Side-chain changes in a nanobody against a bacillar inorganic diphosphatase

An arginine, set beside an aspartate on a strand, stood out in the largely acidic site that this nanobody faced on an inorganic diphosphatase from Bacilli. All structures and binding outcomes here were computed, and none was tested by experiment.

Target sequence: MSRLINVTIDRPIGYKNEQGTVYPINYGHVKNIIAGDGEEQDAYVISNTVNGPIESFEGVLIAIVKRHDDNETKWIISAPGETYTTEELSDKVHFIEQYFDTSIYLVD

Starting nanobody (the binder): QVQLQESGGGLVQAGGSLRLSCAASGRSLSRYAVGWFRQAPGKEREFVAAITKIRGRTYDADSVKGRFAISRDNAKNTVYLQMNSLKPEDTAVYYCAADINSSAARYPGLYDYWGQGTQVTVSS

The predicted pose of the binder on its target:
């Protein structure tokens, strides 16, 4: 049984930055940063229970996005009981991750 | 919404130094990664340096390693780029940019907020 994780949304679905990048999924951070440099843990929210912008999400860690070229990781948080292939997750985060050398690892 | 204003640019002889400032208003920069980018005439915008939000970990482009240093003063809501041992090839407009998620450190298209730029010209 996976522990529940709270994501605070910083960029909701539909957010568009000054450079024209649009967020098609909710993106934010998790408090209580993993050891090391002390950065807040960034997270994508990917769930069939979420179709639009939200302010927060409670869910479980289902995958880790590892960036080889800038040594960062991102979490993917979903509702309990949801499963995805790495290809499905890759497509959903492509809008950002296309710019990085990225691997996605599912979490049991 | 954060607004960014660069300052400190100018004309300097090769081998000289400048310090650029990126002052923010509207919101605190303490929650943002801040990057410096530069663009010379006829060239694409190039990453220079970035500093992460909480612990202030820094990243530098190879072309400026050992010569430029990025730093943050959260009390003044300002990020600095100290530029030493300047070369003519450092001539460019320098921009600061802020990104709430450090995932955009090297890629300008992912930064949320940008300043207007400050010109640095290095004469031989």
């Amino acid at each position: 049984m996976s522990r529940l994780i709270n994501v605070t949304i910083d960029r909701p679905i539909g957010y568009k930055n000054e450079q024209g990048t649009v967020y098609p999924i909710n993106y934010g951070h998790v408090k209580n940063i993993i050891a090391g440099d002390g950065e807040e843990q960034d997270a994508y929210v990917i769930s069939n229970t979420v179709n639009g912008p939200i302010e927060s999400f409670e869910g479980v860690l289902i995958a880790i996005v590892k960036r080889h070229d800038d040594n960062e990781t991102k979490w993917i948080i979903s509702a309990p009981g949801e499963t995805y292939t790495t290809e499905e997750l890759s497509d959903k985060v492509h809008f950002i991750e296309q710019y990085f050398d990225t691997s996605i690892y599912l979490v049991d | 919404q954060v607004q960014l204003q660069e300052s400190g640019g100018g004309l300097v002889q090769a081998g000289g130094s400048l310090r650029l400032s990126c002052a923010a208003s509207g919101r605190s920069l303490s929650r943002y990664a801040v990057g410096w980018f530069r663009q010379a005439p006829g060239k694409e915008r190039e990453f220079v340096a970035a500093i992460t939000k909480i612990r202030g970990r820094t990243y530098d482009a190879d072309s400026v390693k050992g010569r430029f240093a990025i730093s943050r003063d959260n009390a003044k809501n300002t990020v600095y780029l100290q530029m030493n041992s300047l070369k003519p090839e450092d001539t460019a407009v320098y921009y600061c940019a802020a990104d709430i998620n450090s995932s955009a450190a090297r890629y300008p298209g992912l930064y949320d907020y940008w300043g207007q730029g400050t010109q640095v010209t290095v004469s031989s």

Residues were numbered sequentially along each chain, without antibody-specific numbering. The arginine was target R11. The binder's CDR2 lay against the target's G38–E40 loop, while CDR3 stretched across R11, Y15 and a nonpolar patch of I96, Y99 and F100. Each round altered the reference, the best design so far.

The first round made N101->H in CDR3, where the asparagine rested against target Y27. Predicted affinity was essentially unchanged, and N101 stayed. The histidine kept that contact, reached target D10, R11 and G28, and hydrogen-bonded to D42. The larger polar ring apparently fitted, but its extra contacts brought no net benefit.

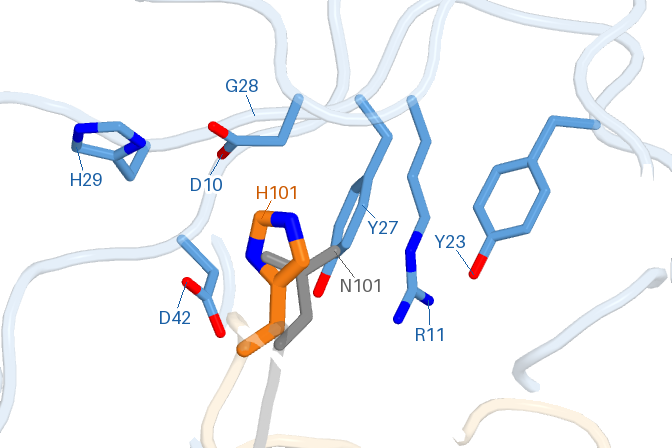
N101->H near target D10, R11, Y27 and D42, with the old side chain gray, the new one orange and target residues blue. These views use one predicted model apiece and draw its polar contacts as dashes; the text follows the consensus of the predictions, so the two can differ.

Y111->R replaced a CDR3 tyrosine that only grazed target N17 and Q19. The variant was predicted to bind more weakly and was dropped. It could not be placed reliably on the target. The tyrosine's sparse contacts did not explain this, though it may have supported the loop's shape.

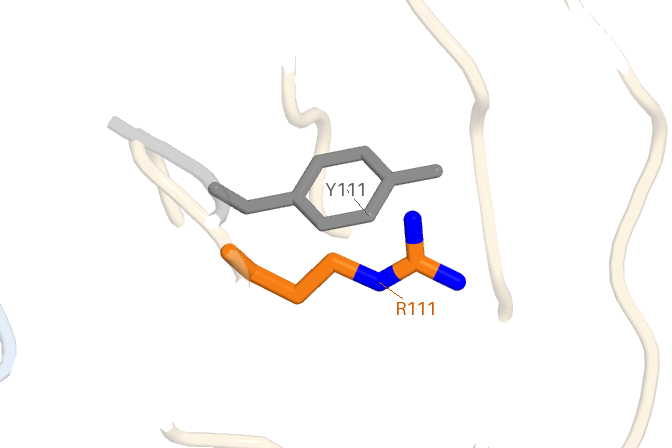
Y111->R, with no target residue close enough to be drawn.

R106->D reversed the charge of a CDR3 residue in marginal contact with target D69. A large predicted loss followed, and the arginine was retained. No dependable pose emerged, possibly because an aspartate so near target D69 and D70 would be repelled.

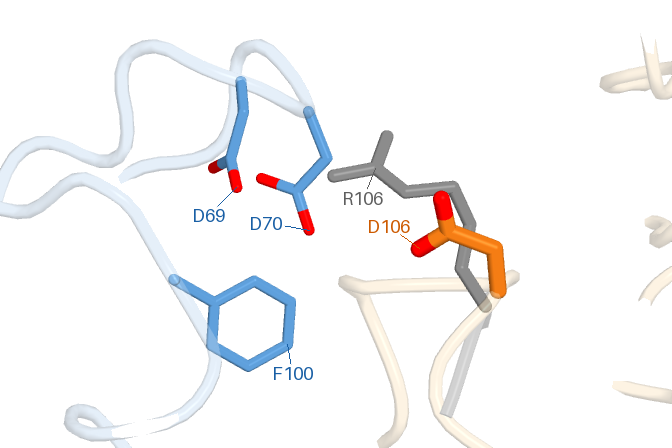
R106->D, laid onto the reference pose, with target D69, D70 and F100.

Y111->E put an acid in place of the tyrosine at the fringe of target N17 and Q19. This was predicted to impair binding and was set aside, its placement uncertain. With both charges disfavored, the tyrosine itself seemed to matter, perhaps for packing within the binder.

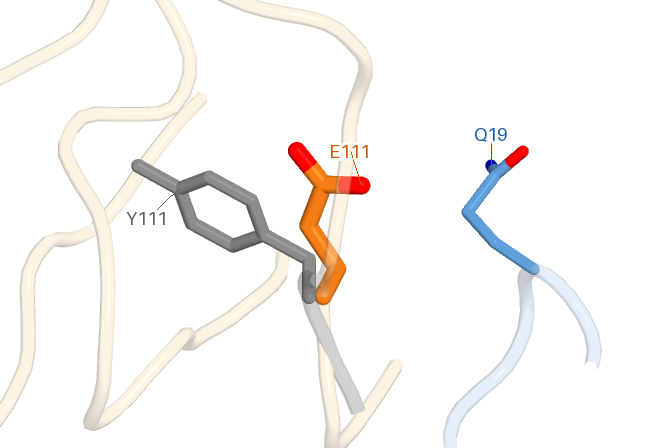
Y111->E beside target Q19.

Y107->F removed the hydroxyl from a CDR3 ring that lay against target Y99. Predicted binding held about level, so the reference stood. Phenylalanine packed against Y99 too, suggesting that the hydroxyl contributed little.

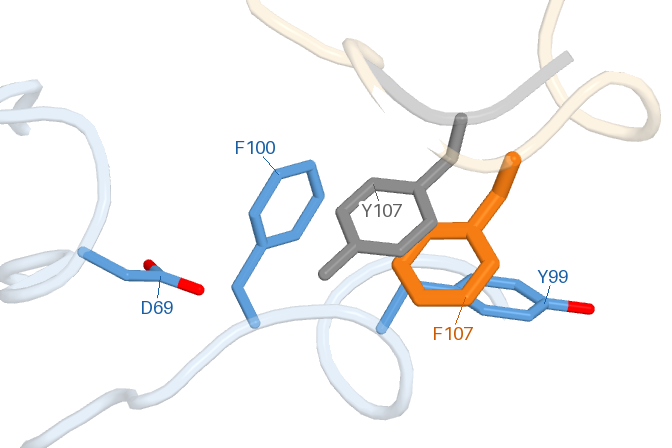
Y107->F with target D69, Y99 and F100.

Y107->R exchanged the same ring, the partner of target Y99, for a long cationic chain. Predicted affinity decreased, and the change was discarded. The model found no convincing pose; a charged group probably suited this aromatic patch poorly.

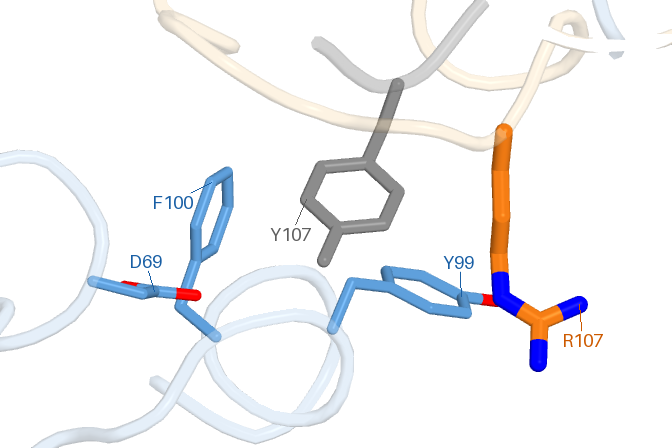
Y107->R with target D69, Y99 and F100.

D112->T altered a CDR3 aspartate that formed a salt bridge with target R11 and both hydrogen-bonded to and packed against Y15. The variant was predicted to bind far worse and was not kept. Its position on the target was unresolved, but a neutral threonine could not have replaced the charge pairing.

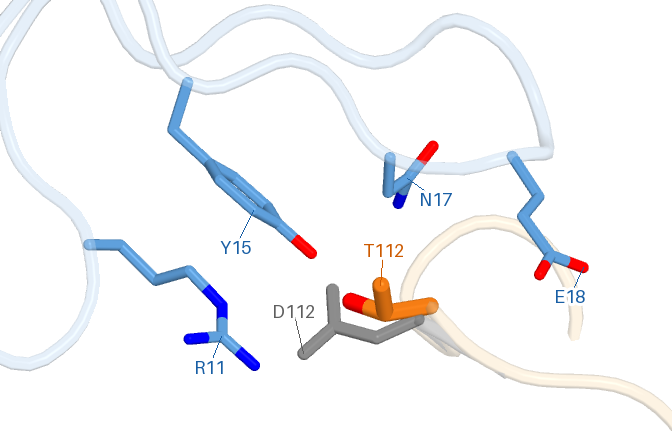
D112->T, laid onto the reference pose, with target R11, Y15, N17 and E18.

D112->H offered target R11 and Y15 an imidazole in place of their carboxylate partner. The result was a predicted loss, again leaving D112 in place. No reliable pose was obtained. Histidine can form hydrogen bonds, but it lacked the negative charge that R11 presumably favored.

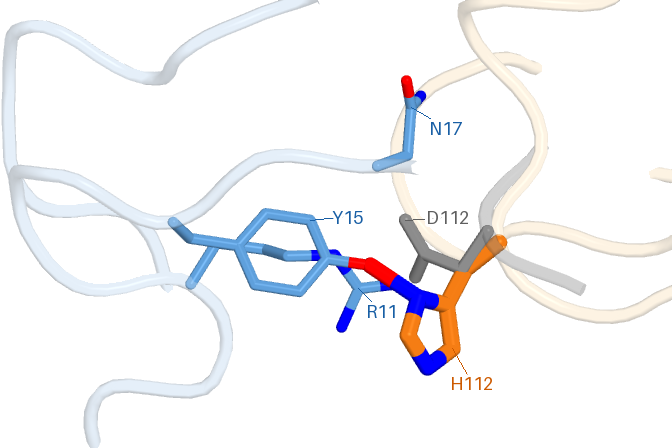
D112->H with target R11, Y15 and N17.

R55->S shortened a CDR2 residue that leaned on target G38. It produced a large predicted gain and became the reference. Serine kept the G38 contact and hydrogen-bonded to target E39 through both backbone and side chain. Elsewhere, binder N101 engaged target R11, and framework W114 formed a backbone hydrogen bond with target E18. Even beside an acidic loop, a small hydroxyl placed close to a carboxylate seemed more useful than a long positive chain.

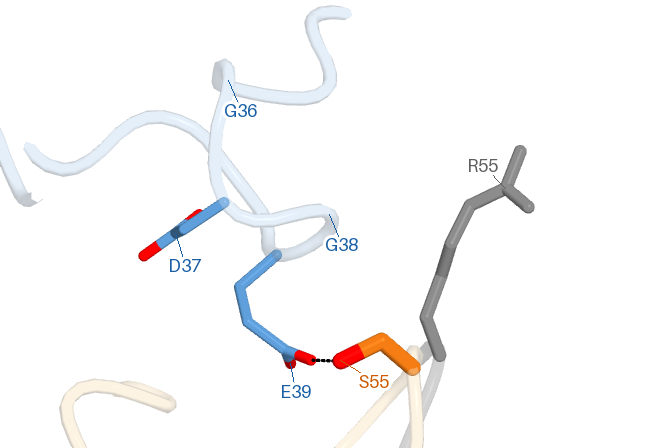
R55->S against the target loop from G36 to E39.

Y107->T was made in this new reference, where the tyrosine packed against target Y99 and F100 and hydrogen-bonded to the Y99 backbone. It was predicted to bind more weakly and was rejected. Threonine touched only Y99, while binder I100 and N101 lost contacts around target D10 and R11. A small, partly polar side chain may have covered the aromatic patch inadequately.

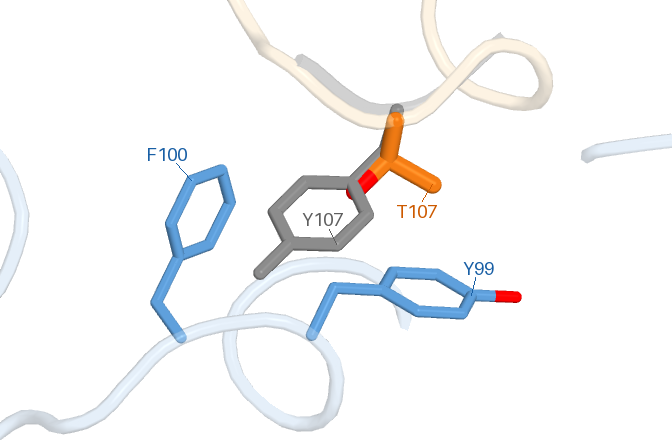
Y107->T with target Y99 and F100.

N101->E acidified a residue that by then hydrogen-bonded to target D10 and R11 and packed against both and Y27. Predicted affinity fell, so the asparagine remained. Glutamate preserved the packing but lost the hydrogen bonds and sat close to target D10, E40 and D42. Repulsion from these acids probably outweighed any attraction to R11.

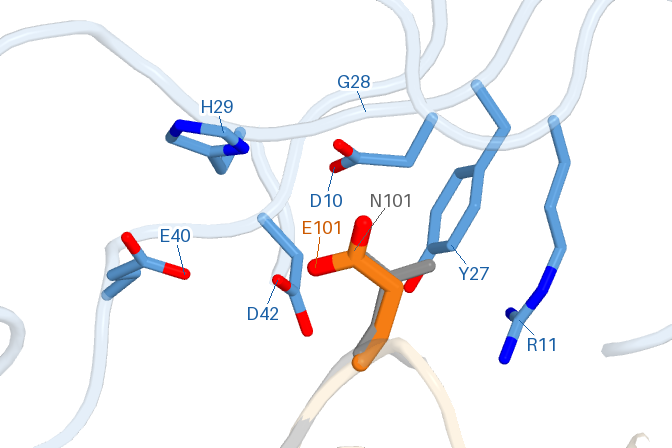
N101->E among target D10, R11, Y27, E40 and D42.

K53->H changed a CDR2 lysine that had a salt bridge with target E40 and a backbone hydrogen bond to E39. It was predicted to improve binding and was carried forward. Histidine hydrogen-bonded to E39, and binder R31 in CDR1 paired with E40, perhaps making up for the lysine. Binder I100 gained a backbone hydrogen bond to target R11, while N101 traded target R11 and Y27 for a hydrogen bond to H29. The benefit may have come from this wider rearrangement as much as from the histidine itself.

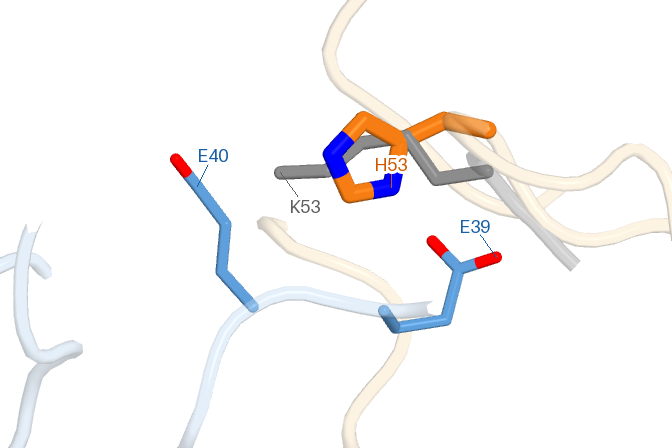
K53->H with target E39 and E40.

Y107->V replaced the tyrosine, which now hydrogen-bonded to target D69 and the Y99 backbone while packing against Y99 and F100. This design was predicted to bind more tightly and took over as the reference. Valine gave up the hydrogen bonds but still touched both rings, and binder S102 gained a hydrogen bond to target E39. Because phenylalanine had been tolerated while arginine and threonine had not, nonpolar character seemed to count more than size. Threonine is shaped much like valine, although the two were tried in different references.

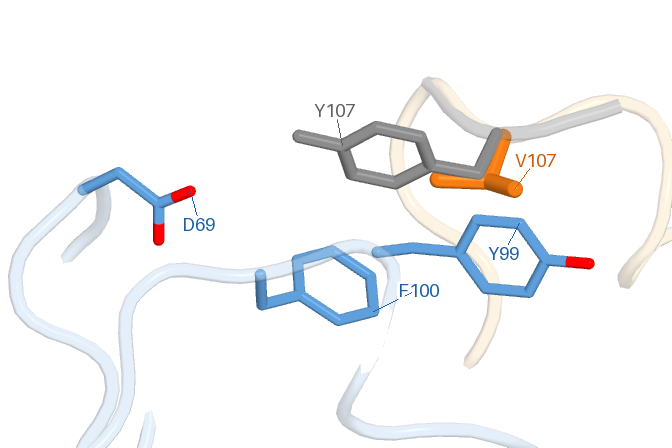
Y107->V with target D69, Y99 and F100.

T52->V swapped a hydroxyl for a methyl in CDR2, where the threonine hydrogen-bonded to and packed against target E39. Predicted affinity decreased sharply, and T52 was kept. Valine maintained the packing without the hydrogen bond, and a backbone bond gained between binder S103 and target R67 did not compensate. With shape nearly conserved, the likely cost was a nonpolar group beside a carboxylate that needed a donor.

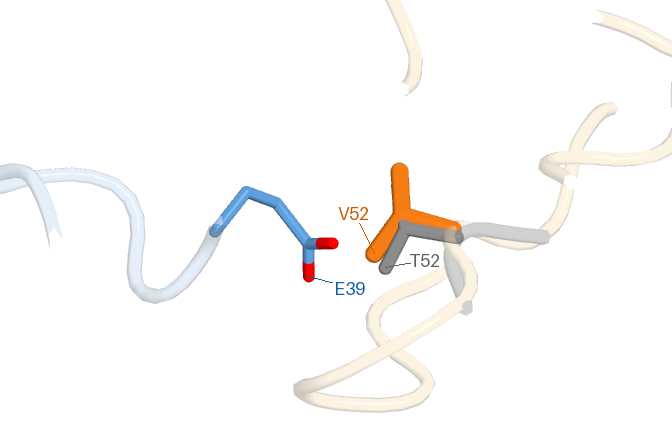
T52->V beside target E39.

S102->Y enlarged a CDR3 serine that also hydrogen-bonded to and lay against target E39. The change was roughly neutral for predicted binding and was not adopted. Tyrosine merely brushed target D37, E39, D42, E72 and K74. Binder N101 shifted its hydrogen bonds from target D10 and H29 to D42 and the E40 backbone, and binder R57 bonded to the target G36 backbone. These gains and losses may have cancelled.

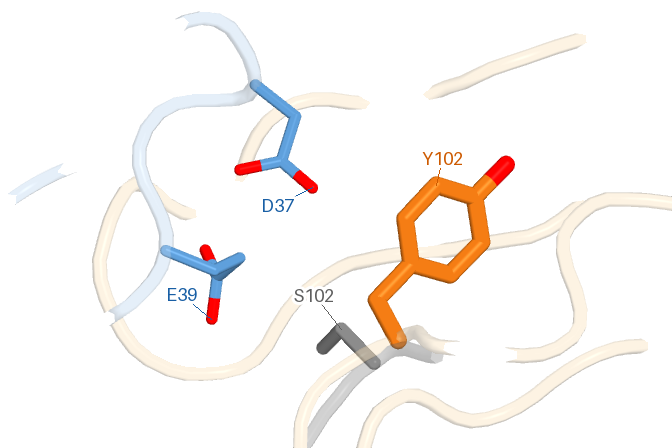
S102->Y with target D37 and E39.

D112->S removed the carboxylate from the residue that paired with target R11, hydrogen-bonded to Y15 and shared a backbone hydrogen bond with E18. It was predicted to impair binding severely, and the reference was unchanged. Serine still hydrogen-bonded to R11 and Y15, but the salt bridge and the E18 bond were gone. Other contacts shifted, with binder Y59 reaching target D70 and binder I100 losing its bond to R11. As with threonine and histidine, hydrogen-bonding ability seemed no substitute for charge.

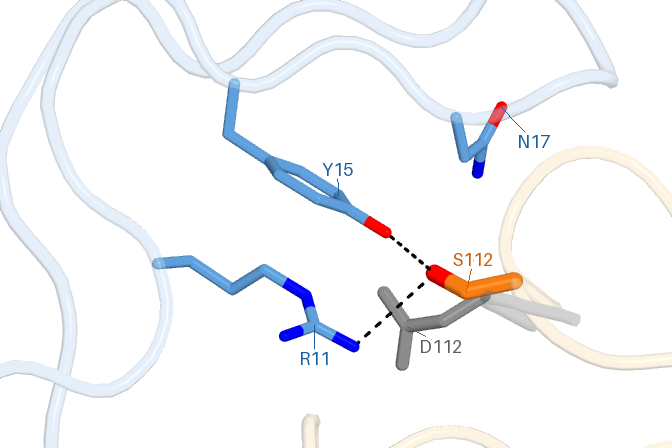
D112->S with target R11, Y15 and N17.

The best design overall carried K53->H/R55->S/Y107->V. It had a confidently modelled interface and was predicted to bind far better than the starting nanobody.

Final sequence: QVQLQESGGGLVQAGGSLRLSCAASGRSLSRYAVGWFRQAPGKEREFVAAITHISGRTYDADSVKGRFAISRDNAKNTVYLQMNSLKPEDTAVYYCAADINSSAARVPGLYDYWGQGTQVTVSS

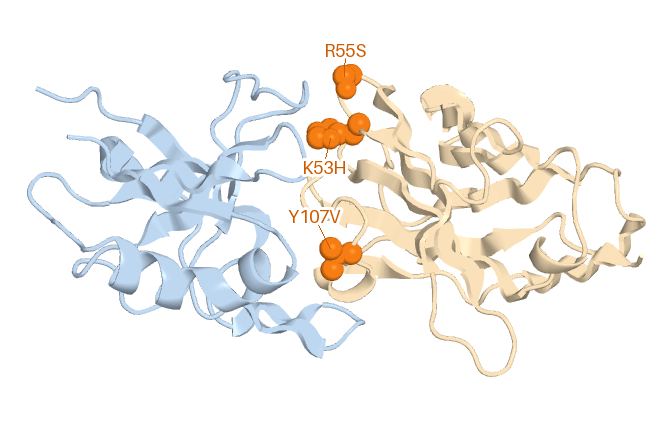
The final complex, with the target pale blue, the binder pale orange and side chains that differ from the start as orange spheres.

The predictions favored a binder that met each part of this site with matching chemistry. Target R11 called for a carboxylate at binder 112, which also bonded to Y15; binder D99 paired with R11 as well, though it was never varied. Target E39 was best served by compact hydrogen-bond donors in CDR2, namely T52, H53 and S55. The target's I96, Y99 and F100 patch suited nonpolar side chains, supplied by binder V107 and the unvaried L110. Binder 101 accepted neutral polar residues, 102 tolerated serine or tyrosine, and R106 and Y111 were best left alone despite their slight contacts. The models argued against neutralizing 112, removing the hydroxyl at 52, placing acids at 101 or 106, charging 111, and putting a charged or small polar side chain at 107.